The target is a cyclic nucleotide-binding domain-containing protein from Alphaproteobacteria.

Target sequence: MALSRDIETIRRTGLFSGFSVDQLRLIAFTVTRLSCEAGETLFEEDADSLGAYLVESGTLTLEAAGRSAGIAGAGSLLAEAALISPVPHRVAAIAAEPAEILLIRRDQFLRLIEEYPDIATEMDRRLRRNFSEMVSALSAVKTRLSDF

Starting binder sequence: QNVPYMSDEELEDKFVEVLMDNGGEEDDVRGLIESFGDPDELRSFMLTVTLDFEFFGDWRRNR

Folding the sequences together gives this model.
Amino acid sequence: MALSRDIETIRRTGLFSGFSVDQLRLIAFTVTRLSCEAGETLFEEDADSLGAYLVESGTLTLEAAGRSAGIAGAGSLLAEAALISPVPHRVAAIAAEPAEILLIRRDQFLRLIEEYPDIATEMDRRLRRNFSEMVSALSAVKTRLSDF
Amino acid sequence: QNVPYMSDEELEDKFVEVLMDNGGEEDDVRGLIESFGDPDELRSFMLTVTLDFEFFGDWRRNR
Repeated sequence: MALSRDIETIRRTGLFSGFSVDQLRLIAFTVTRLSCEAGETLFEEDADSLGAYLVESGTLTLEAAGRSAGIAGAGSLLAEAALISPVPHRVAAIAAEPAEILLIRRDQFLRLIEEYPDIATEMDRRLRRNFSEMVSALSAVKTRLSDF
Repeated sequence: QNVPYMSDEELEDKFVEVLMDNGGEEDDVRGLIESFGDPDELRSFMLTVTLDFEFFGDWRRNR
């Protein structure tokens, strides 16, 4: 039951939505569940990153240089770049209400894809598809504007 | 190699290079950059995409 819930949460995240159930199960075995209370900081701006954070429930505010940098709710993936690269966090994330978070640690994810390379292949396929979709959306807007 | 620590200008040049190496056309990539209004959102986007493409590109080449 708890593993099935983690799998569904991961599947609903855009980055992982094209993965097989078996691949999602492998990813779900690597996650660490975190609970944040309202006002609690999940990670600090400029701090060393551990990995990516998937919001299962609740809402976080993102802050940079003392200013709001957005809001993240259920289904959001925070610090996506940190999943594969030891980048510092560019924002702080603070729970606006109680939040449940799945942390996908970079060190465990990298070991996982060494053992199961099909996971990396699927991520690459997703990356390329997302880029193509973004370019297609821009072309559609340009076409409508040029119909003046 | 130190992508996270590049200036905005260096990162943009790297982002364009990486996306063109992965099948993007320069006008499309620059159009995507111009679609952003917030420089901090743009930098975060370029950084994430560049690192992802480089990592998984290296993965493909080494298999």

All structures and outcomes described here were computed, and none was measured experimentally.

The first mutant changed the binder's G to F at position 24 and L to V at position 32, and was predicted to bind far better than the start. The loop glycine had only grazed target F131, whereas phenylalanine lay against F131 and S132. In helix 2, valine kept leucine's contacts with target F131, M134 and L138 and added V135. Fuller coverage of this nonpolar patch probably helped, though neither substitution could be credited alone. This mutant became the reference, the design on which further substitutions were made.

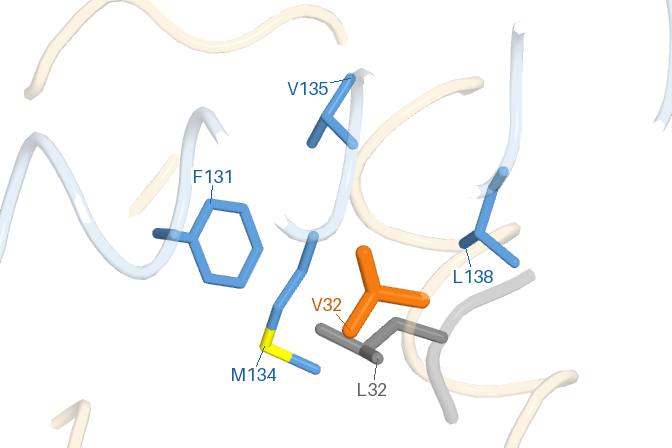
L to V at position 32, with the old side chain gray, the new one orange, and target F131, M134, V135 and L138 blue. The close-ups each come from a single predicted structure, whose polar contacts are dashed; the text counts only contacts that most of the models share.

Combining V to Y at position 29 with F to E at position 53 had a strongly negative predicted effect. Binder V29 had rested on target F131, and F53 on target L127 and R128, but the mutant could not be placed reliably. Crowding by tyrosine or burial of the glutamate's charge could have been responsible.

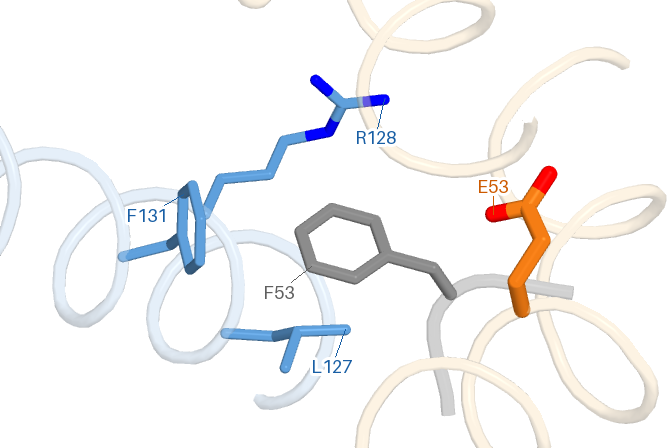
F to E at position 53, overlaid on the reference pose beside target L127, R128 and F131.

With F to V at position 24 and L to Y at position 51, the binder was predicted to bind far worse. No dependable pose emerged. Valine may have been too short to cover target F131 and S132, or tyrosine too bulky where leucine had met target S85.

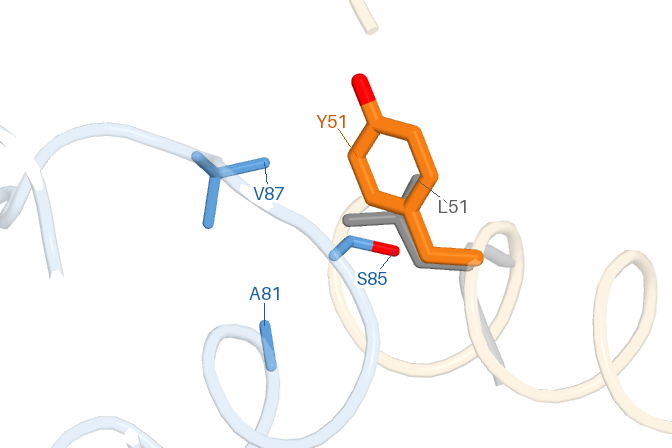
L to Y at position 51, near target A81, S85 and V87.

The predicted effect of V to I at position 32 with T to S at position 48 was strongly negative. The binder sat differently, with I32 against target V141 and away from the F131 patch. Binder T48 had touched target E80 and A81, while serine, a methyl group smaller, found no lasting partner.

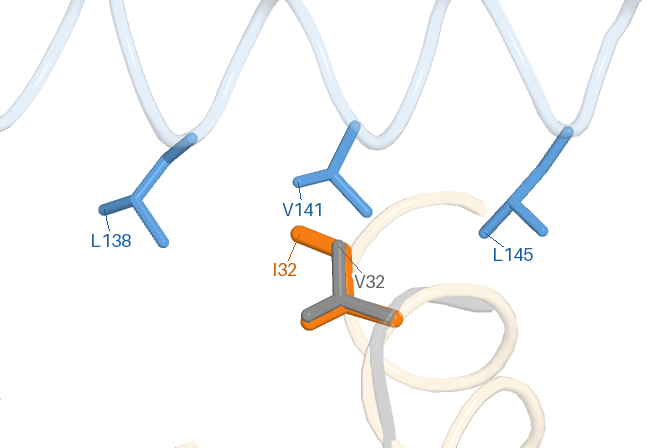
V to I at position 32, with the old binder overlaid on the new pose near target L138, V141 and L145.

Changing W to R at position 59 left predicted binding about the same. Tryptophan had lain against target P117 and A120, whereas arginine hydrogen-bonded to the target's I113 backbone and formed a salt bridge with E114. Polar bonds apparently made up for lost packing, and the reference kept W59.

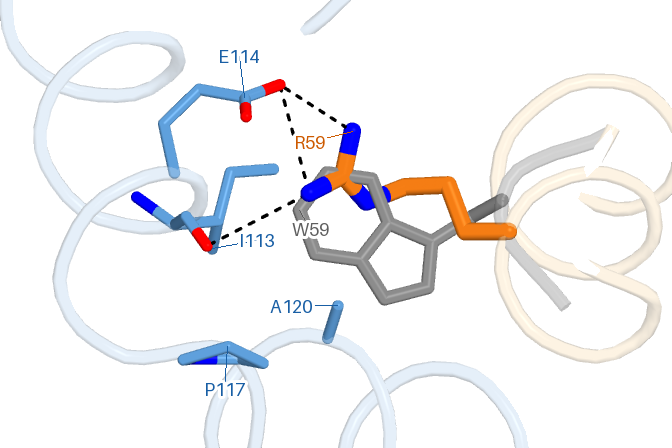
W to R at position 59, among target I113, E114, P117 and A120.

For S to Y at position 35, the predicted effect was neutral, and serine stayed. Both side chains touched target L138, so the larger ring reached no new partner.

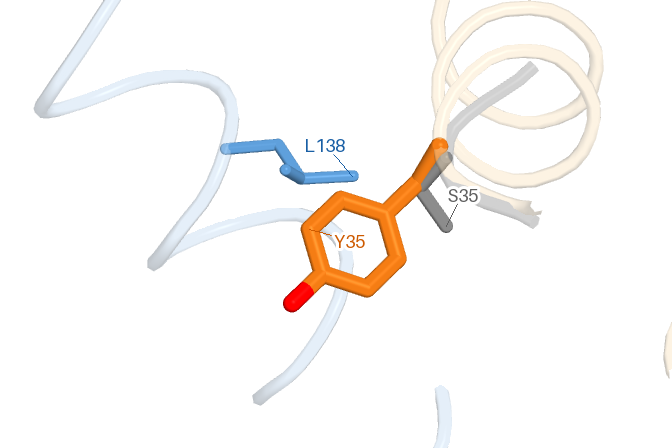
S to Y at position 35, beside target L138.

The mutant with F to K at position 56 was predicted to bind far worse. From helix 3, phenylalanine had nestled among target A120, M123, D124 and L127, and with lysine no reliable pose was found. Despite the nearby aspartate, this largely nonpolar site seemed ill suited to a charge.

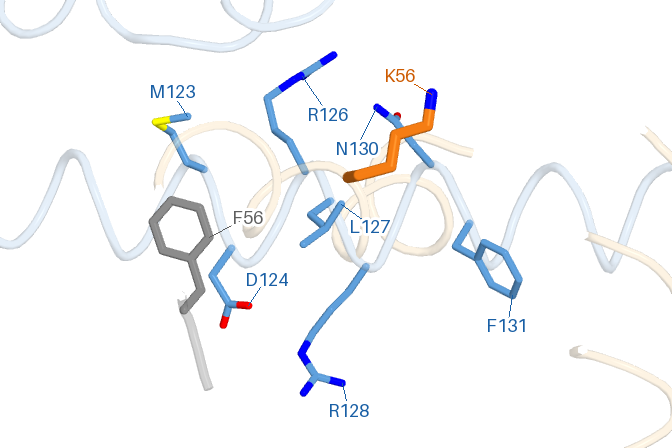
F to K at position 56, overlaid on the reference pose with target M123, D124, L127 and their neighbors.

Made alone, V to I at position 32 had a neutral predicted effect and was not kept. Isoleucine met target F131, M134, V135 and L138 just as valine had. The earlier loss with this substitution therefore probably came from serine at position 48 or from the combination.

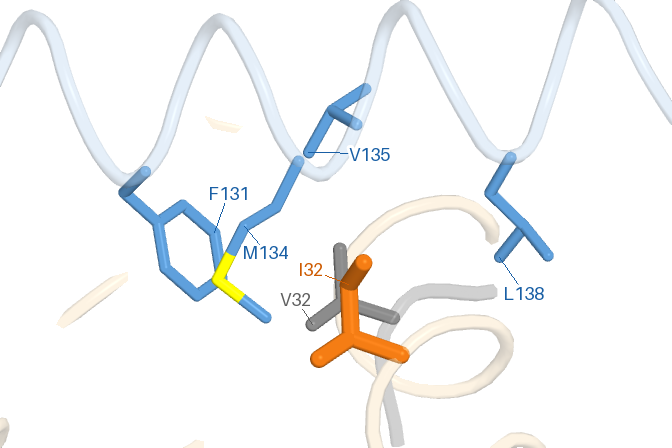
V to I at position 32, against target F131, M134, V135 and L138.

Substituting R to L at position 43 made little difference to predicted binding, and the reference stood. Arginine had leaned on target R90 despite their shared charge, while leucine hardly reached it. Relief of repulsion may have been offset by lost contact.

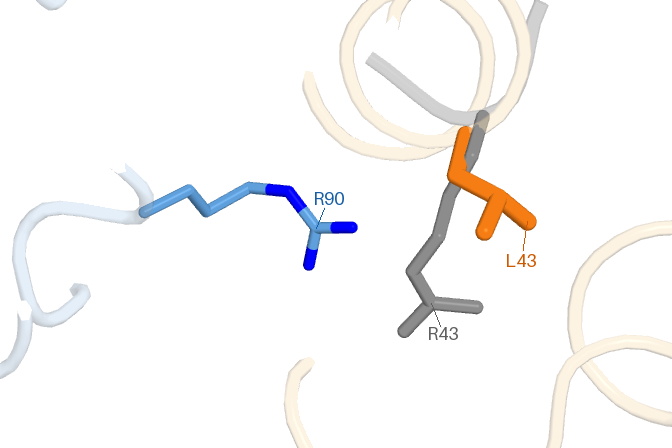
R to L at position 43, next to target R90.

The predicted effect of F to M at position 53 was neutral. Methionine stayed against target R128 but gave up L127, suggesting some tolerance for another nonpolar side chain. F53 was retained.

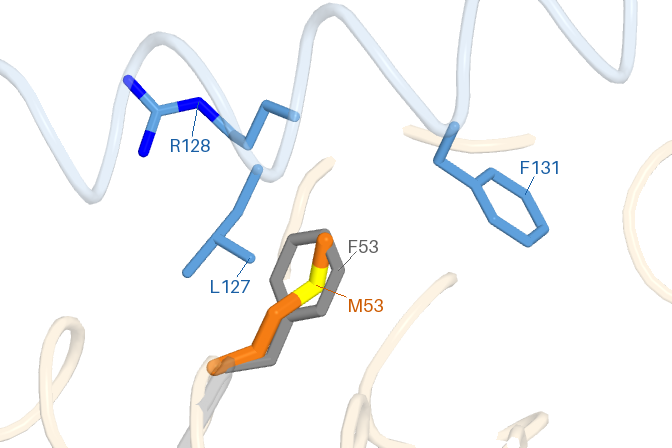
F to M at position 53, near target L127, R128 and F131.

A mutant carrying Q to S at position 1 and V to Q at position 49 was predicted to bind better and became the reference. Position 1 made no persistent target contact in either form, and Q49 only brushed target L127 and F131, which valine had not engaged. Elsewhere, binder R63 gained a salt bridge with target E114. These contacts did not clearly explain the gain.

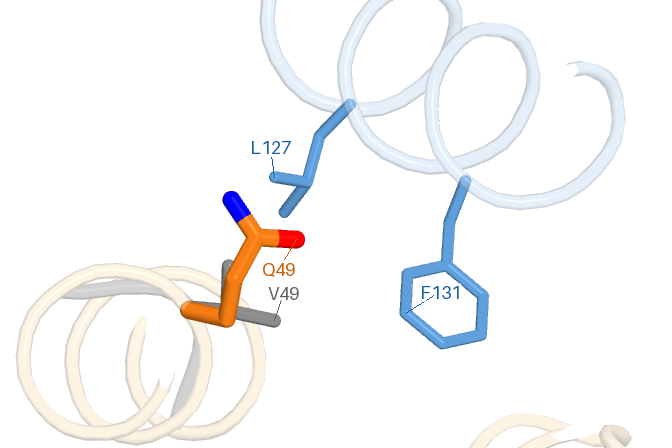
V to Q at position 49, near target L127 and F131.

Changing F to E at position 56 had a strongly negative predicted effect. Without the ring against target A120, M123 and D124, the binder had no convincing placement. Repulsion from D124 may have contributed, but the similar result with lysine pointed to lost nonpolar packing.

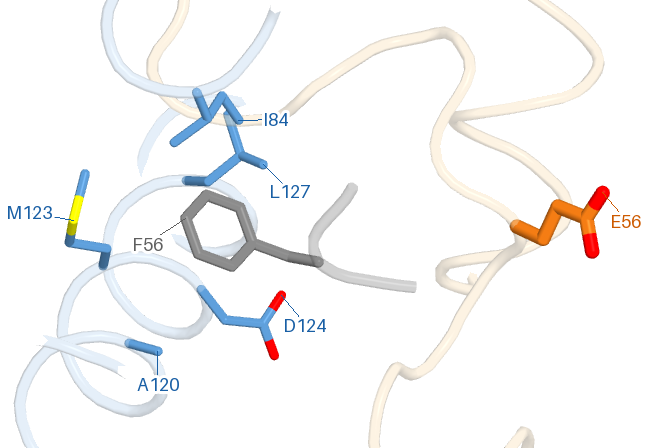
F to E at position 56, overlaid on the reference pose among target I84, A120, M123, D124 and L127.

With G to L at position 31 and V to Y at position 32, predicted binding was far worse. The pose changed, bringing binder L31 onto target V141 and L145, and Y32 onto target A137, L138 and V141. Glycine had merely skimmed L138 and valine had fitted the F131 patch, so the added bulk plausibly displaced helix 2.

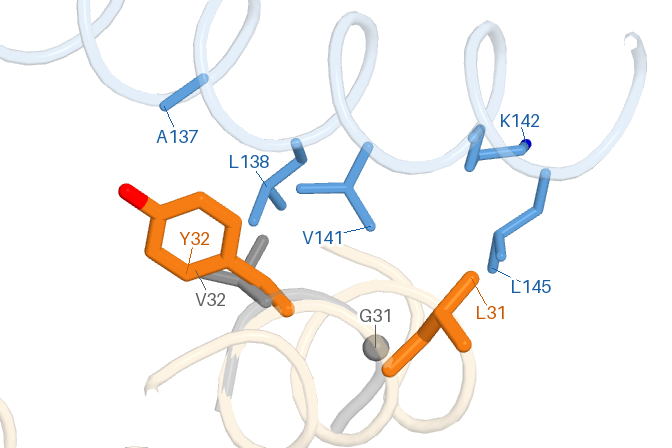
G to L at position 31 and V to Y at position 32, with the old binder overlaid on the new pose near target A137, L138, V141 and L145.

The predicted effect of L to M at position 19 was strongly negative. This helix 1 residue still touched target F131, but the pose shifted, and binder F24, T48 and L51 parted from target S132, E80 and S85, respectively. Leucine's branched shape may have helped seat the whole binder.

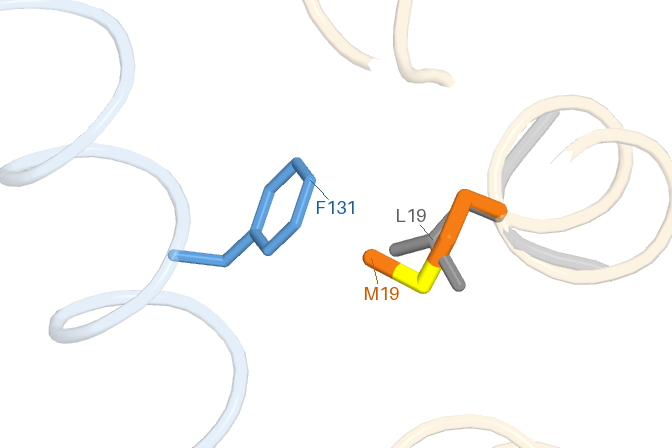
L to M at position 19, against target F131.

After D to L at position 52, the binder was predicted to bind better, and this mutant became the reference. Aspartate had held a negative charge close to target E80 while touching I84 and L127. Leucine kept those nonpolar partners and also lay against E80, presumably removing repulsion and the cost of burying a charge.

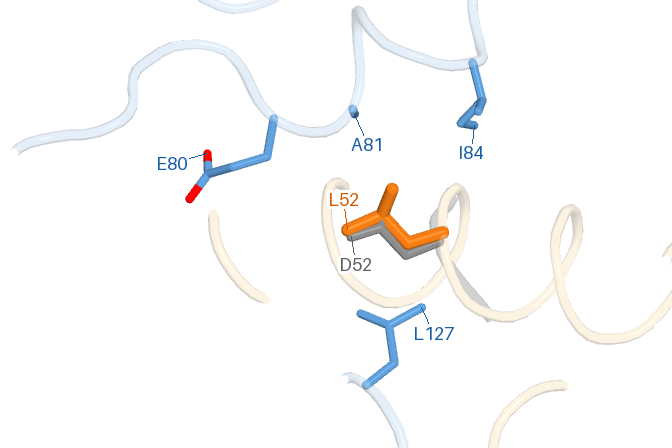
D to L at position 52, among target E80, A81, I84 and L127.

Substituting F to W at position 24 had a neutral predicted effect, so phenylalanine remained. Either aromatic side chain covered target R128, F131 and S132.

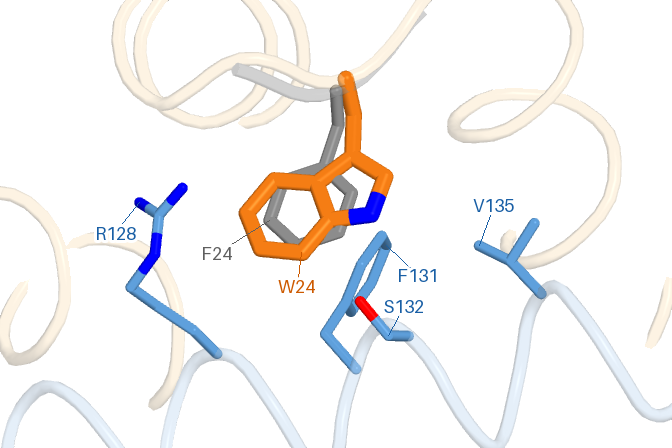
F to W at position 24, near target R128, F131, S132 and V135.

Pairing F to Y at position 15 with F to K at position 56 gave a mutant predicted to bind far worse. Binder Y15 scarcely reached target F131, on which F15 had rested. K56 kept contact with target D124 but lost I84, A120, M123 and L127. Given its earlier effect alone, lysine probably sufficed to cause the decline.

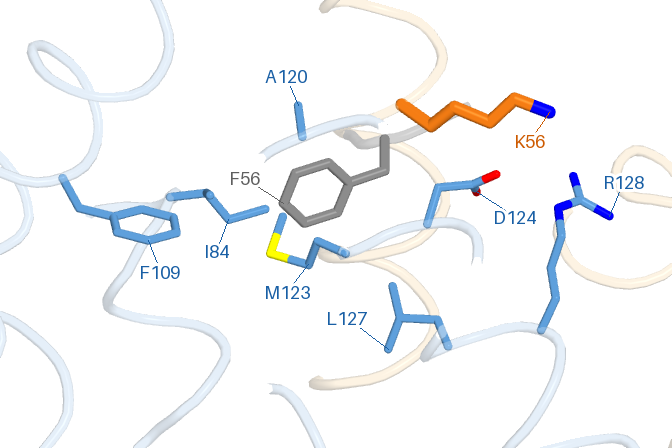
F to K at position 56, with target I84, A120, M123, D124, L127 and their neighbors.

For F to A at position 24 with L to R at position 51, the predicted effect was negative. Alanine retained target F131 but lost R128 and S132, while arginine kept target A81 and exchanged S85 for V87. Either the missing ring or a charge beside nonpolar residues could have accounted for this.

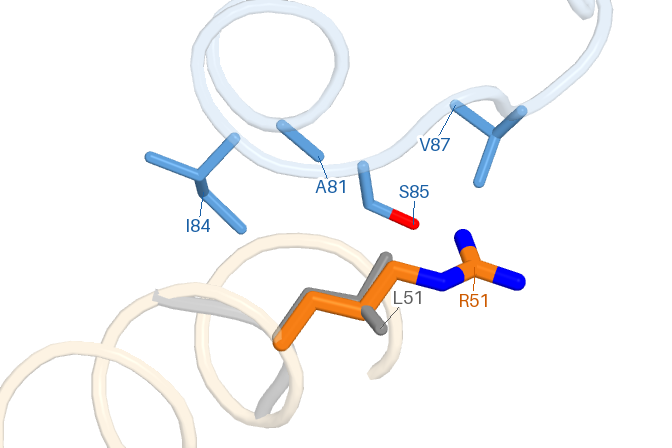
L to R at position 51, near target A81, I84, S85 and V87.

The best design overall carried the new residues S1, F24, V32, Q49 and L52. It was predicted to bind far better than the start, with a confidently modelled interface.

Final binder sequence: SNVPYMSDEELEDKFVEVLMDNGFEEDDVRGVIESFGDPDELRSFMLTQTLLFEFFGDWRRNR

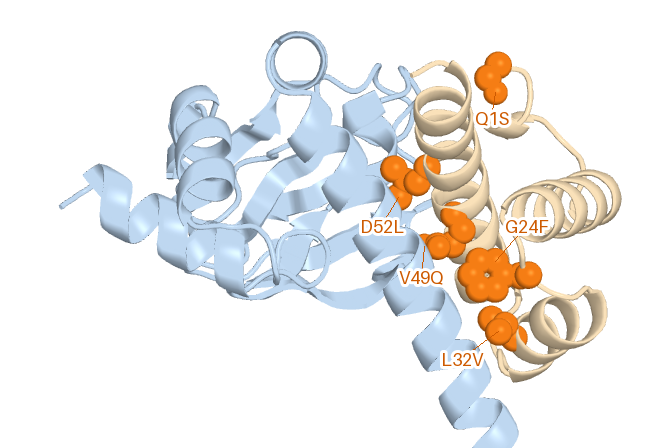
The final complex, with the target pale blue, the binder pale orange and side chains differing from the start as orange spheres.

Against this target, the predictions favored closely fitted nonpolar side chains in two regions. Around target F131, M134, V135 and L138, the binder presented F15, L19, V29 and F45, along with an aromatic residue at position 24 and valine or isoleucine at 32. Across target I84 and the stretch from A120 to R128, the preference was for leucine over aspartate at binder position 52, phenylalanine or methionine at 53, and phenylalanine at 56. Binder positions 35, 43 and 59 each tolerated a quite different side chain.

The predictions argued most directly against either charge at position 56, an acid at 52 beside target E80, and methionine at 19. On the weaker evidence of paired substitutions, they also discouraged small residues at 24, added bulk at 29 and 31, tyrosine at 32, serine at 48, tyrosine or arginine at 51, and glutamate at 53.